# Shaping a minibinder against a TIGR02444 family protein

The starting design was a 65-residue minibinder set against a largely helical surface of a TIGR02444 family protein from Phyllobacteriaceae. The structures and binding effects described here were computed, not measured in a laboratory.

Target, possibly a single domain: MDLNEQSSPADAAWAFLVDFYGRVGVSEACLVLQDEAGLDVVEMLMLVYADIALGKSLSNGEIAAMRAGMSSWRQDVVLPLRALRRTLKPAREDIADNAKEQLRAQIKKAELTAERLQVDFLARWLENATSGGPALAATLSGLIPEHSHSSTVEKALAQIIALAQAGRVAPTQRPAAP

Starting binder: MSELEKFKEAFFRFLLKMGVFQSFDASGEFRQELLKMSEEEFEKVMEKKLKENGLEEDFEEFLKQ

Folding the sequences together gives this model.
């Protein structure tokens, strides 16, 4: 991994997303938002990155353009790879499990590459964003379709916002050995 | 959160930090699987993951932080 001072915008964004995703509570909230509200997790996390790391608040128009710019990549590449990875998870009668899992591992790598390419695109997009859009909470709430709001979805969203705002100073808890 | 759950979370975060990363969706699924594992299953999975990636010493160092 490059030094932060010499990282490309895409490398910096990727490092932020991976670090944030690993914080306790973040991946769980992301899965809720994805599964119950249909949210694009990479897209949402890039908006968190824009606010927290870049100080950029995108307008509704900028967000709509950003979403439209990656819509076909998500539908044509990311989601089909994810679906295939999930379909291949159970053991099969026709293909030995170890061989199937070797293929599934390659699909996981392809899905990761597809997400990285989405981050690369969005990082370049964000370089040109200069809006004085709404606060992070309003921005993220606006991503949720009207019919998908629920107490579970709202709790997950609140968790993402709280963890994003706390991440600059939150200490890492040292765990006990097993 | 139990002490075992805290340790599993630390292990998950460590793997992400060290670049043992799958797609976001796959990584989130892996974390959920870790949390469901018994302690015995988790220890076996953890040891295998660390050995496969050569990360045993790095993880010991991570835990000191």
């Amino acid at each position: 991994m490059d030094l932060n001072e010499q990282s490309s915008p895409a490398d910096a964004a990727w490092a932020f997303l991976v670090d944030f995703y690993g914080r306790v509570g973040v991946s769980e909230a992301c899965l809720v938002l994805q599964d119950e509200a249909g949210l694009d997790v990479v897209e949402m996390l890039m908006l968190v990155y824009a606010d927290i790391a870049l100080g950029k608040s995108l307008s509704n128009g900028e967000i709509a353009a950003m979403r439209a710019g990656m819509s076909s990549w998500r539908q044509d590449v990311v989601l089909p790879l994810r679906a295939l990875r999930r379909t291949l998870k159970p053991a099969r009668e026709d293909i030995a499990d170890n061989a199937k899992e070797q293929l599934r591992a390659q699909i996981k790598k392809a899905e990761l590459t597809a997400e990285r390419l989405q981050v690369d695109f969005l990082a370049r997009w964000l370089e040109n964003a200069t809006s004085g859009g709404p606060a992070l909470a309003a921005t993220l709430s606006g991503l949720i379709p009207e019919h998908s709001h629920s107490s579970t979805v709202e709790k997950a969203l609140a968790q993402i916002i709280a963890l994003a705002q706390a991440g600059r100073v939150a200490p890492t808890q040292r765990p006990a050995a097993p | 959160m139990s002490e075992l759950e805290k340790f599993k979370e630390a292990f998950f975060r460590f793997l992400l930090k060290m670049g043992v990363f799958q797609s976001f969706d796959a990584s989130g699924e892996f974390r959920q699987e870790l949390l469901k594992m018994s302690e015995e299953e988790f220890e076996k999975v953890m040891e295998k993951k660390l050995k496969e990636n050569g990360l045993e010493e790095d993880f010991e160092e991570f835990l000191k932080q």

The binder's first helix lay along target Y21, G22 and V24, and the following loop passed target K108, E111 and L112. On the second helix, binder F24 sat in a mostly hydrophobic pocket, while binder D25, E29 and E33 faced a basic patch made of target R82, R85, R86 and K89. Each step mutated the baseline, the best design up to that point.

## 1. F7M, L16E, F21L and E29Y

Together, these mutations were predicted to diminish binding sharply. Binder L16 had rested on target Y21, binder F21 had touched target W14, Y21 and L112, and binder E29 had formed salt bridges with target R85 and R86. Binder F7 had no stable contact. The variant could not be placed reliably, leaving its contacts and the responsible mutation unknown.

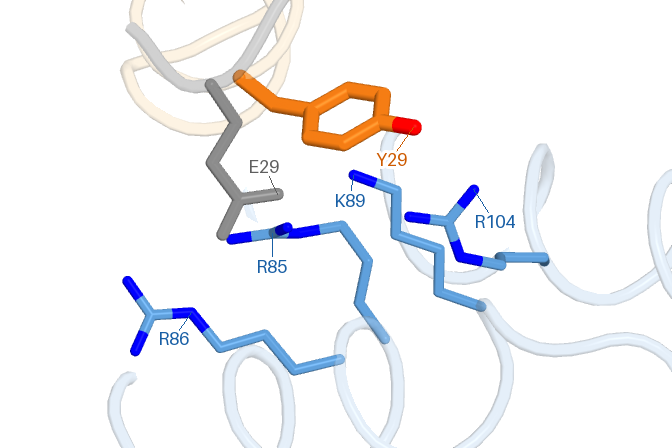
E29Y overlaid on the earlier design's pose near target R85, R86, K89 and R104, with the old side chain gray, the new one orange and target residues blue. Each close-up shows one of several predicted models, with close polar atoms joined by dashes; some don't hold up in repeat predictions, and the text doesn't count them.

## 2. S23D

Predicted affinity fell steeply with S23D. The serine, in the binder's loop, had hydrogen-bonded to target E111. Aspartate gained a salt bridge to target R85 but brought negative charge close to target E111 and E115, and neighboring binder F24 lost contact with target L45. Repulsion and a bulkier side chain probably outweighed the new pairing.

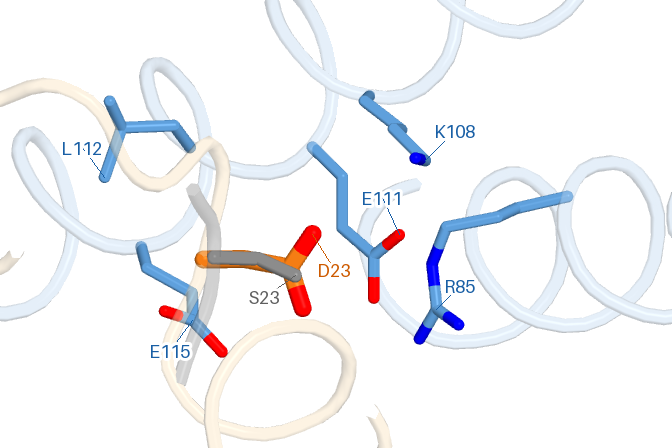
S23D with target R85, K108, E111, L112 and E115.

## 3. G28A

G28A was predicted to boost binding. In the binder's second helix, glycine had only grazed target Y21, S27 and L31, whereas alanine packed against Y21 and L31. Its methyl group likely filled a small gap, and alanine also favors a helix more than glycine does. Binder E29 meanwhile traded its salt bridge with target R86 for one with R104. This became the baseline.

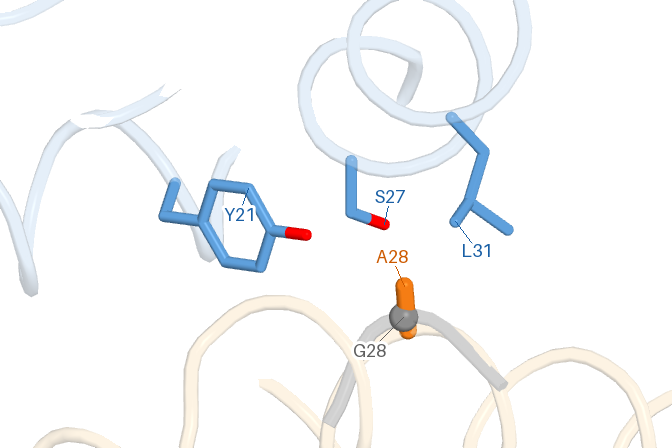
G28A with target Y21, S27 and L31.

## 4. F12H

With F12H, predicted affinity decreased. In the baseline, this first-helix phenylalanine lightly touched target Y21, G22 and S27, while histidine only brushed S27. Binder F21 also lost contact with target W14 and V18. The smaller, more polar ring may have supported the surrounding packing less well, and F12 was retained.

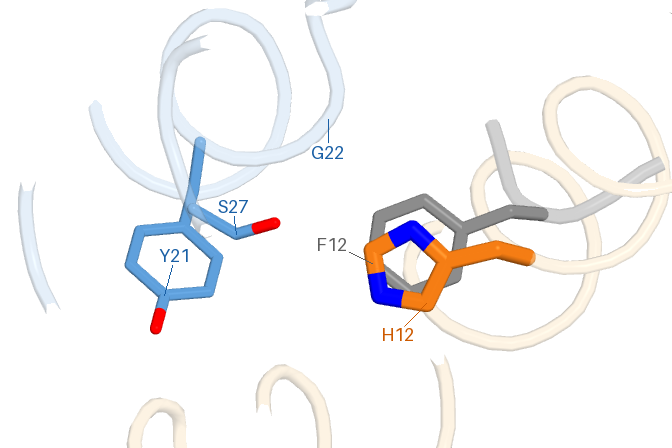
F12H with target Y21, G22 and S27.

## 5. S2T, M18S, Q22G and D25S

Predicted affinity rose with this set, which became the baseline. Binder positions 2 and 18 had no lasting target contact before or after. Q22G gave up a loop hydrogen bond to target K108. D25S exchanged salt bridges with target R85 and R86 for a hydrogen bond to R85, kept the bond to target Q34, and removed a negative charge near target E111.

Binder L16, K17 and F24 also gained packing against target V18. A more flexible loop may have let the binder settle differently, but no single mutation could be credited.

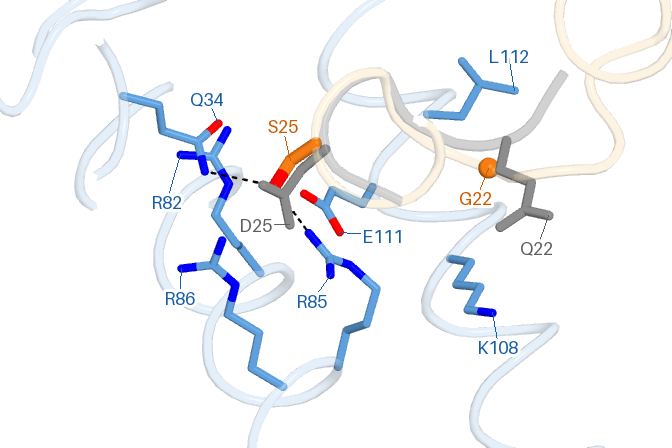
D25S and Q22G with target Q34, R82, R85, R86, K108, E111 and L112.

## 6. E9P, L16I, S27N and E29L

This combination brought a large decrease in predicted affinity. Binder E9 had contacted target V24, binder L16 had packed against target V18 and Y21, and binder S27 had skimmed Y21. Binder E29 had paired with target R85 and R86, which leucine cannot do. Proline may also have disrupted the first helix, but with no dependable pose for the variant, the cause stayed open.

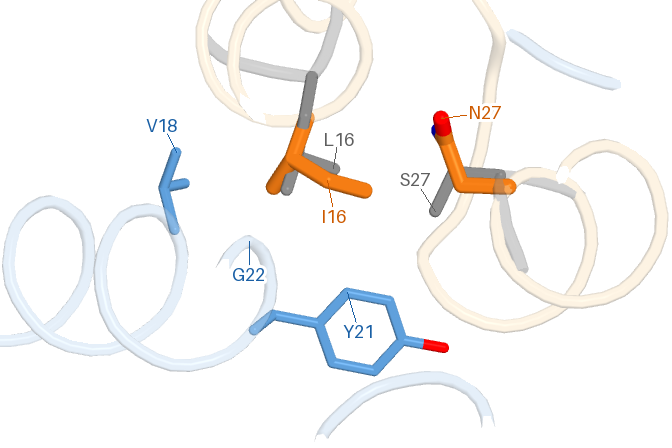
L16I and S27N with target V18, Y21 and G22.

## 7. E9M

E9M alone was predicted to diminish binding greatly. The first-helix glutamate had leaned on target V24, while methionine found no consistent partner, despite being hydrophobic like valine. Binder R31 gained a salt bridge to target E28. These modest changes did not explain so large a loss, and E9 stayed.

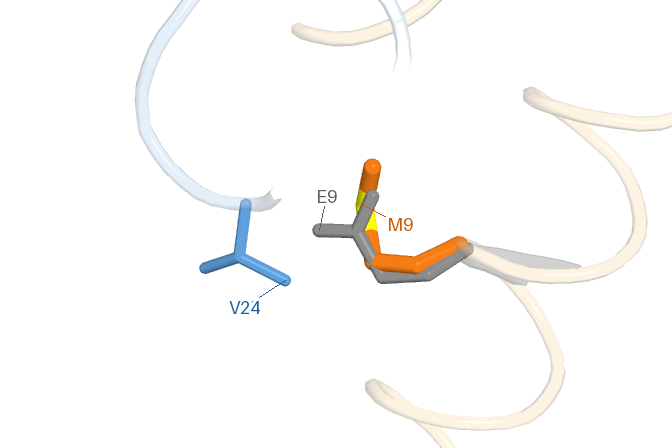
E9M with target V24.

## 8. F21S

Predicted affinity increased with F21S, and the mutation was carried forward. Although this loop phenylalanine had packed against the target in the starting design, by now it merely brushed target K108. Serine made no regular contact, and binder Q32 lost its packing on target L31. The contacts offered no clear explanation, though a small polar residue may suit a loop better than an underused hydrophobic ring.

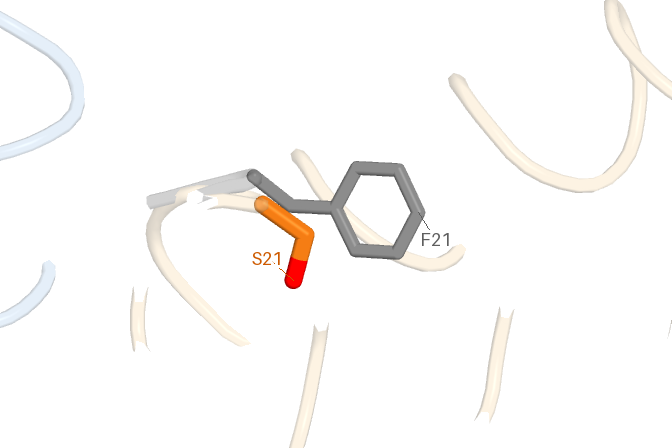
F21S, with no target residue close enough to be drawn.

## 9. A26M

Replacing A26 with methionine made predicted affinity fall. Both residues, early in the binder's second helix, packed against target R85 and K108, so the added length reached no new partner. Binder F24 also lost contact with target V42, suggesting that the bulk nudged it within its pocket. Alanine was kept.

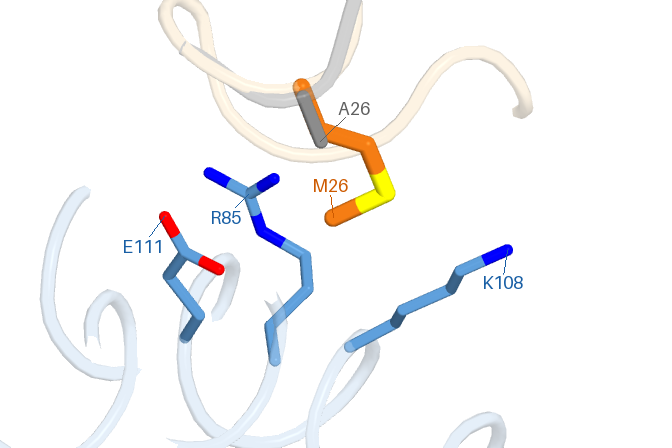
A26M with target R85, K108 and E111.

## 10. K17P, F24I, S27Q and E29Q

These mutations were predicted to diminish binding severely. Binder F24 had packed against target W14, L17, V18, Y21, V42 and E115. Isoleucine kept the backbone hydrogen bonds to Y21 and E115 but no longer reached L17, V18 or V42.

E29Q lost the salt bridges to target R85 and R86, and S27Q lost a faint contact with target Y21. Binder P17 packed against target V18 more than lysine had, but may have strained the first helix. An underfilled pocket was one plausible cause among several.

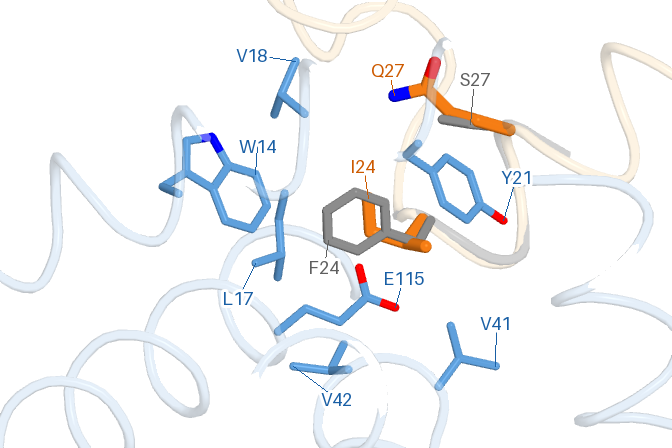
F24I and S27Q with target W14, L17, V18, Y21, V41, V42 and E115.

## 11. E9Q, F12L, K17W and F24L

Predicted affinity decreased for this group. Like isoleucine, leucine at binder position 24 preserved the backbone hydrogen bonds but lost target L17, V18 and V42. F12L gave up packing against target Y21 and S27, while binder Q9 still touched target V24. Binder W17 spread across target A15, V18 and D19, a gain that apparently could not offset the other changes.

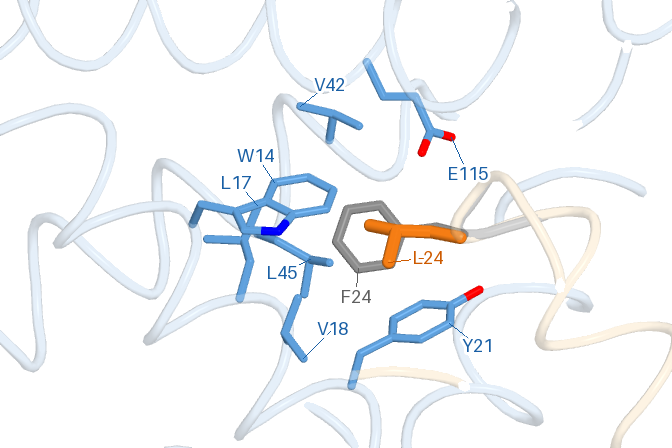
F24L with target W14, L17, V18, Y21, V42, L45 and E115.

## 12. S25D

Restoring aspartate at binder position 25 left predicted affinity about unchanged. Serine had hydrogen-bonded to target Q34 and R85. Aspartate kept the Q34 bond and formed salt bridges with target R82, R85 and R86, but again sat near target E111. Attraction and repulsion may have roughly canceled. Serine stayed, and the tie suggested that D25S alone had not driven the predicted gain in step 5.

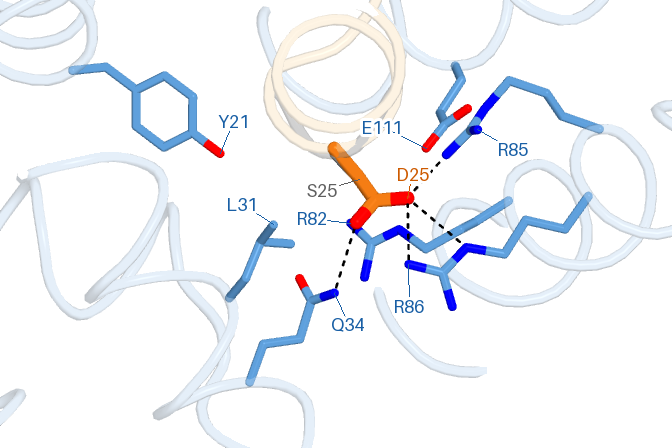
S25D with target Y21, L31, Q34, R82, R85, R86 and E111.

## 13. E29H

E29H was predicted to leave binding much as it was. Histidine kept the glutamate's packing against target L31 but lost its salt bridges to target R85 and R86. Elsewhere, binder S25 lost its hydrogen bond to target Q34, and binder S23 gained a backbone bond to target K108. The salt bridges thus seemed dispensable here, perhaps because water competes for exposed charges. The baseline kept E29.

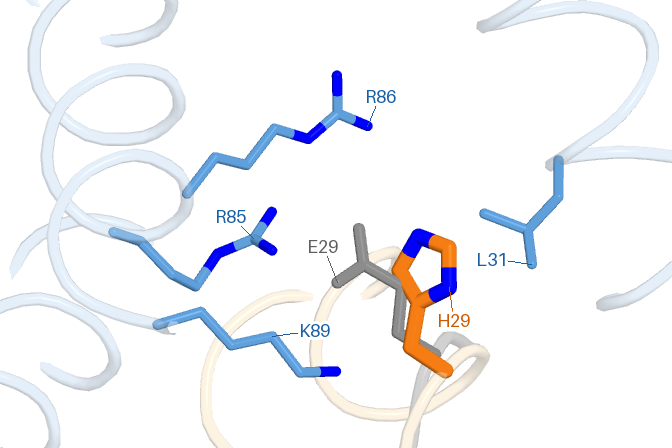
E29H with target L31, R85, R86 and K89.

## 14. R13E, G19E, S23D and A28R

Predicted affinity fell heavily with this set. Binder R13 had rested on target G22, and binder G19 had lain at the edge of target L112. S23D repeated the unfavorable mutation from step 2, while A28R put a long, charged side chain where alanine had nestled against target Y21, S27 and L31. Either could have contributed, but the variant's placement was too uncertain to reveal its contacts.

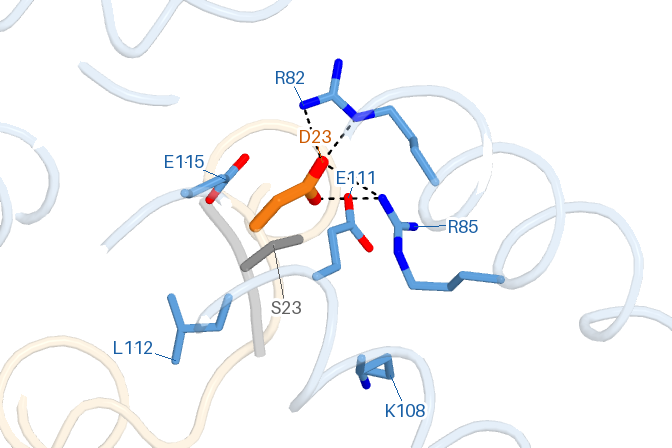
S23D with target R82, R85, K108, E111, L112 and E115.

## 15. S23N

S23N was predicted to diminish binding, so serine remained. Asparagine kept the hydrogen bond to target E111, added one to the backbone of target K108, and packed against target L112. The extra contacts did not explain the decline. Since both asparagine and aspartate fared worse than serine, this loop position may favor a small side chain, with negative charge an additional burden.

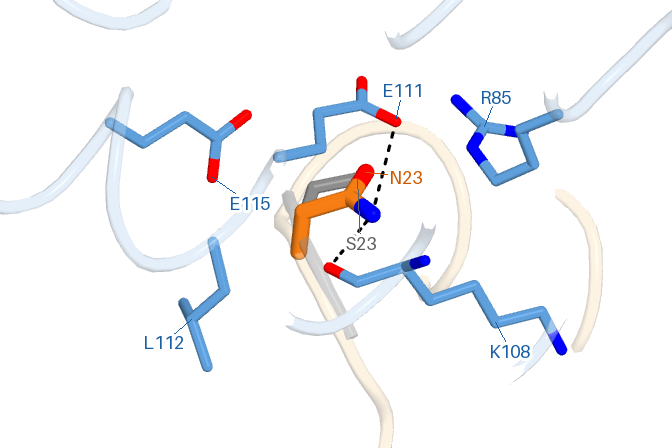
S23N with target R85, K108, E111, L112 and E115.

## The resulting design and the target's preferences

The best design was the baseline from step 8, carrying S2T, M18S, F21S, Q22G, D25S and G28A. Its predicted affinity was far higher than the starting design's, and its interface was modelled with confidence.

Final binder: MTELEKFKEAFFRFLLKSGVSGSFSASAEFRQELLKMSEEEFEKVMEKKLKENGLEEDFEEFLKQ

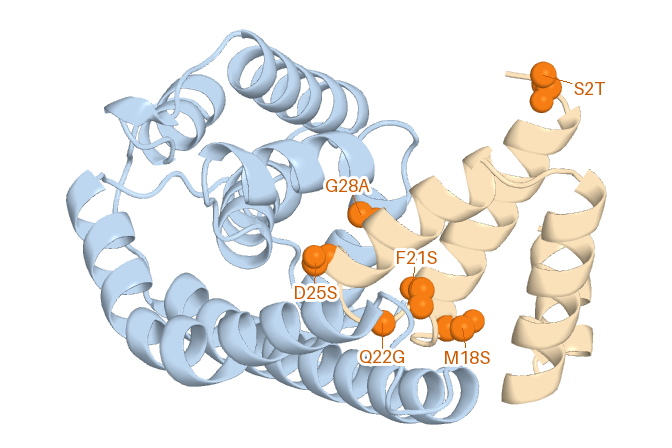
The whole final complex, with the target pale blue, the binder pale orange and side chains that differ from the start shown as orange spheres.

The predictions favored an aromatic anchor at binder position 24, filling the pocket around target W14, L17, V18, Y21 and V42 while its backbone bonded to Y21 and E115. Isoleucine and leucine reached less of that pocket, though neither was tested alone. Around the anchor, small binder residues did best: S23 bonding to target E111, A26 against target R85 and K108, and A28 against target Y21 and L31.

On the binder's first helix, the predictions favored keeping F12 beside target Y21 and E9 beside target V24. L16 also packed against Y21, but was only changed in groups. In the final loop, serine was preferred to phenylalanine at binder position 21. The basic patch was more tolerant, accepting serine or aspartate at binder position 25 and glutamate or histidine at 29.

The computed results argued against negative charge at binder position 23, extra bulk at 23 or 26, and, less certainly, proline in the first helix. Overall, they favored a well-filled pocket framed by small side chains over additional salt bridges.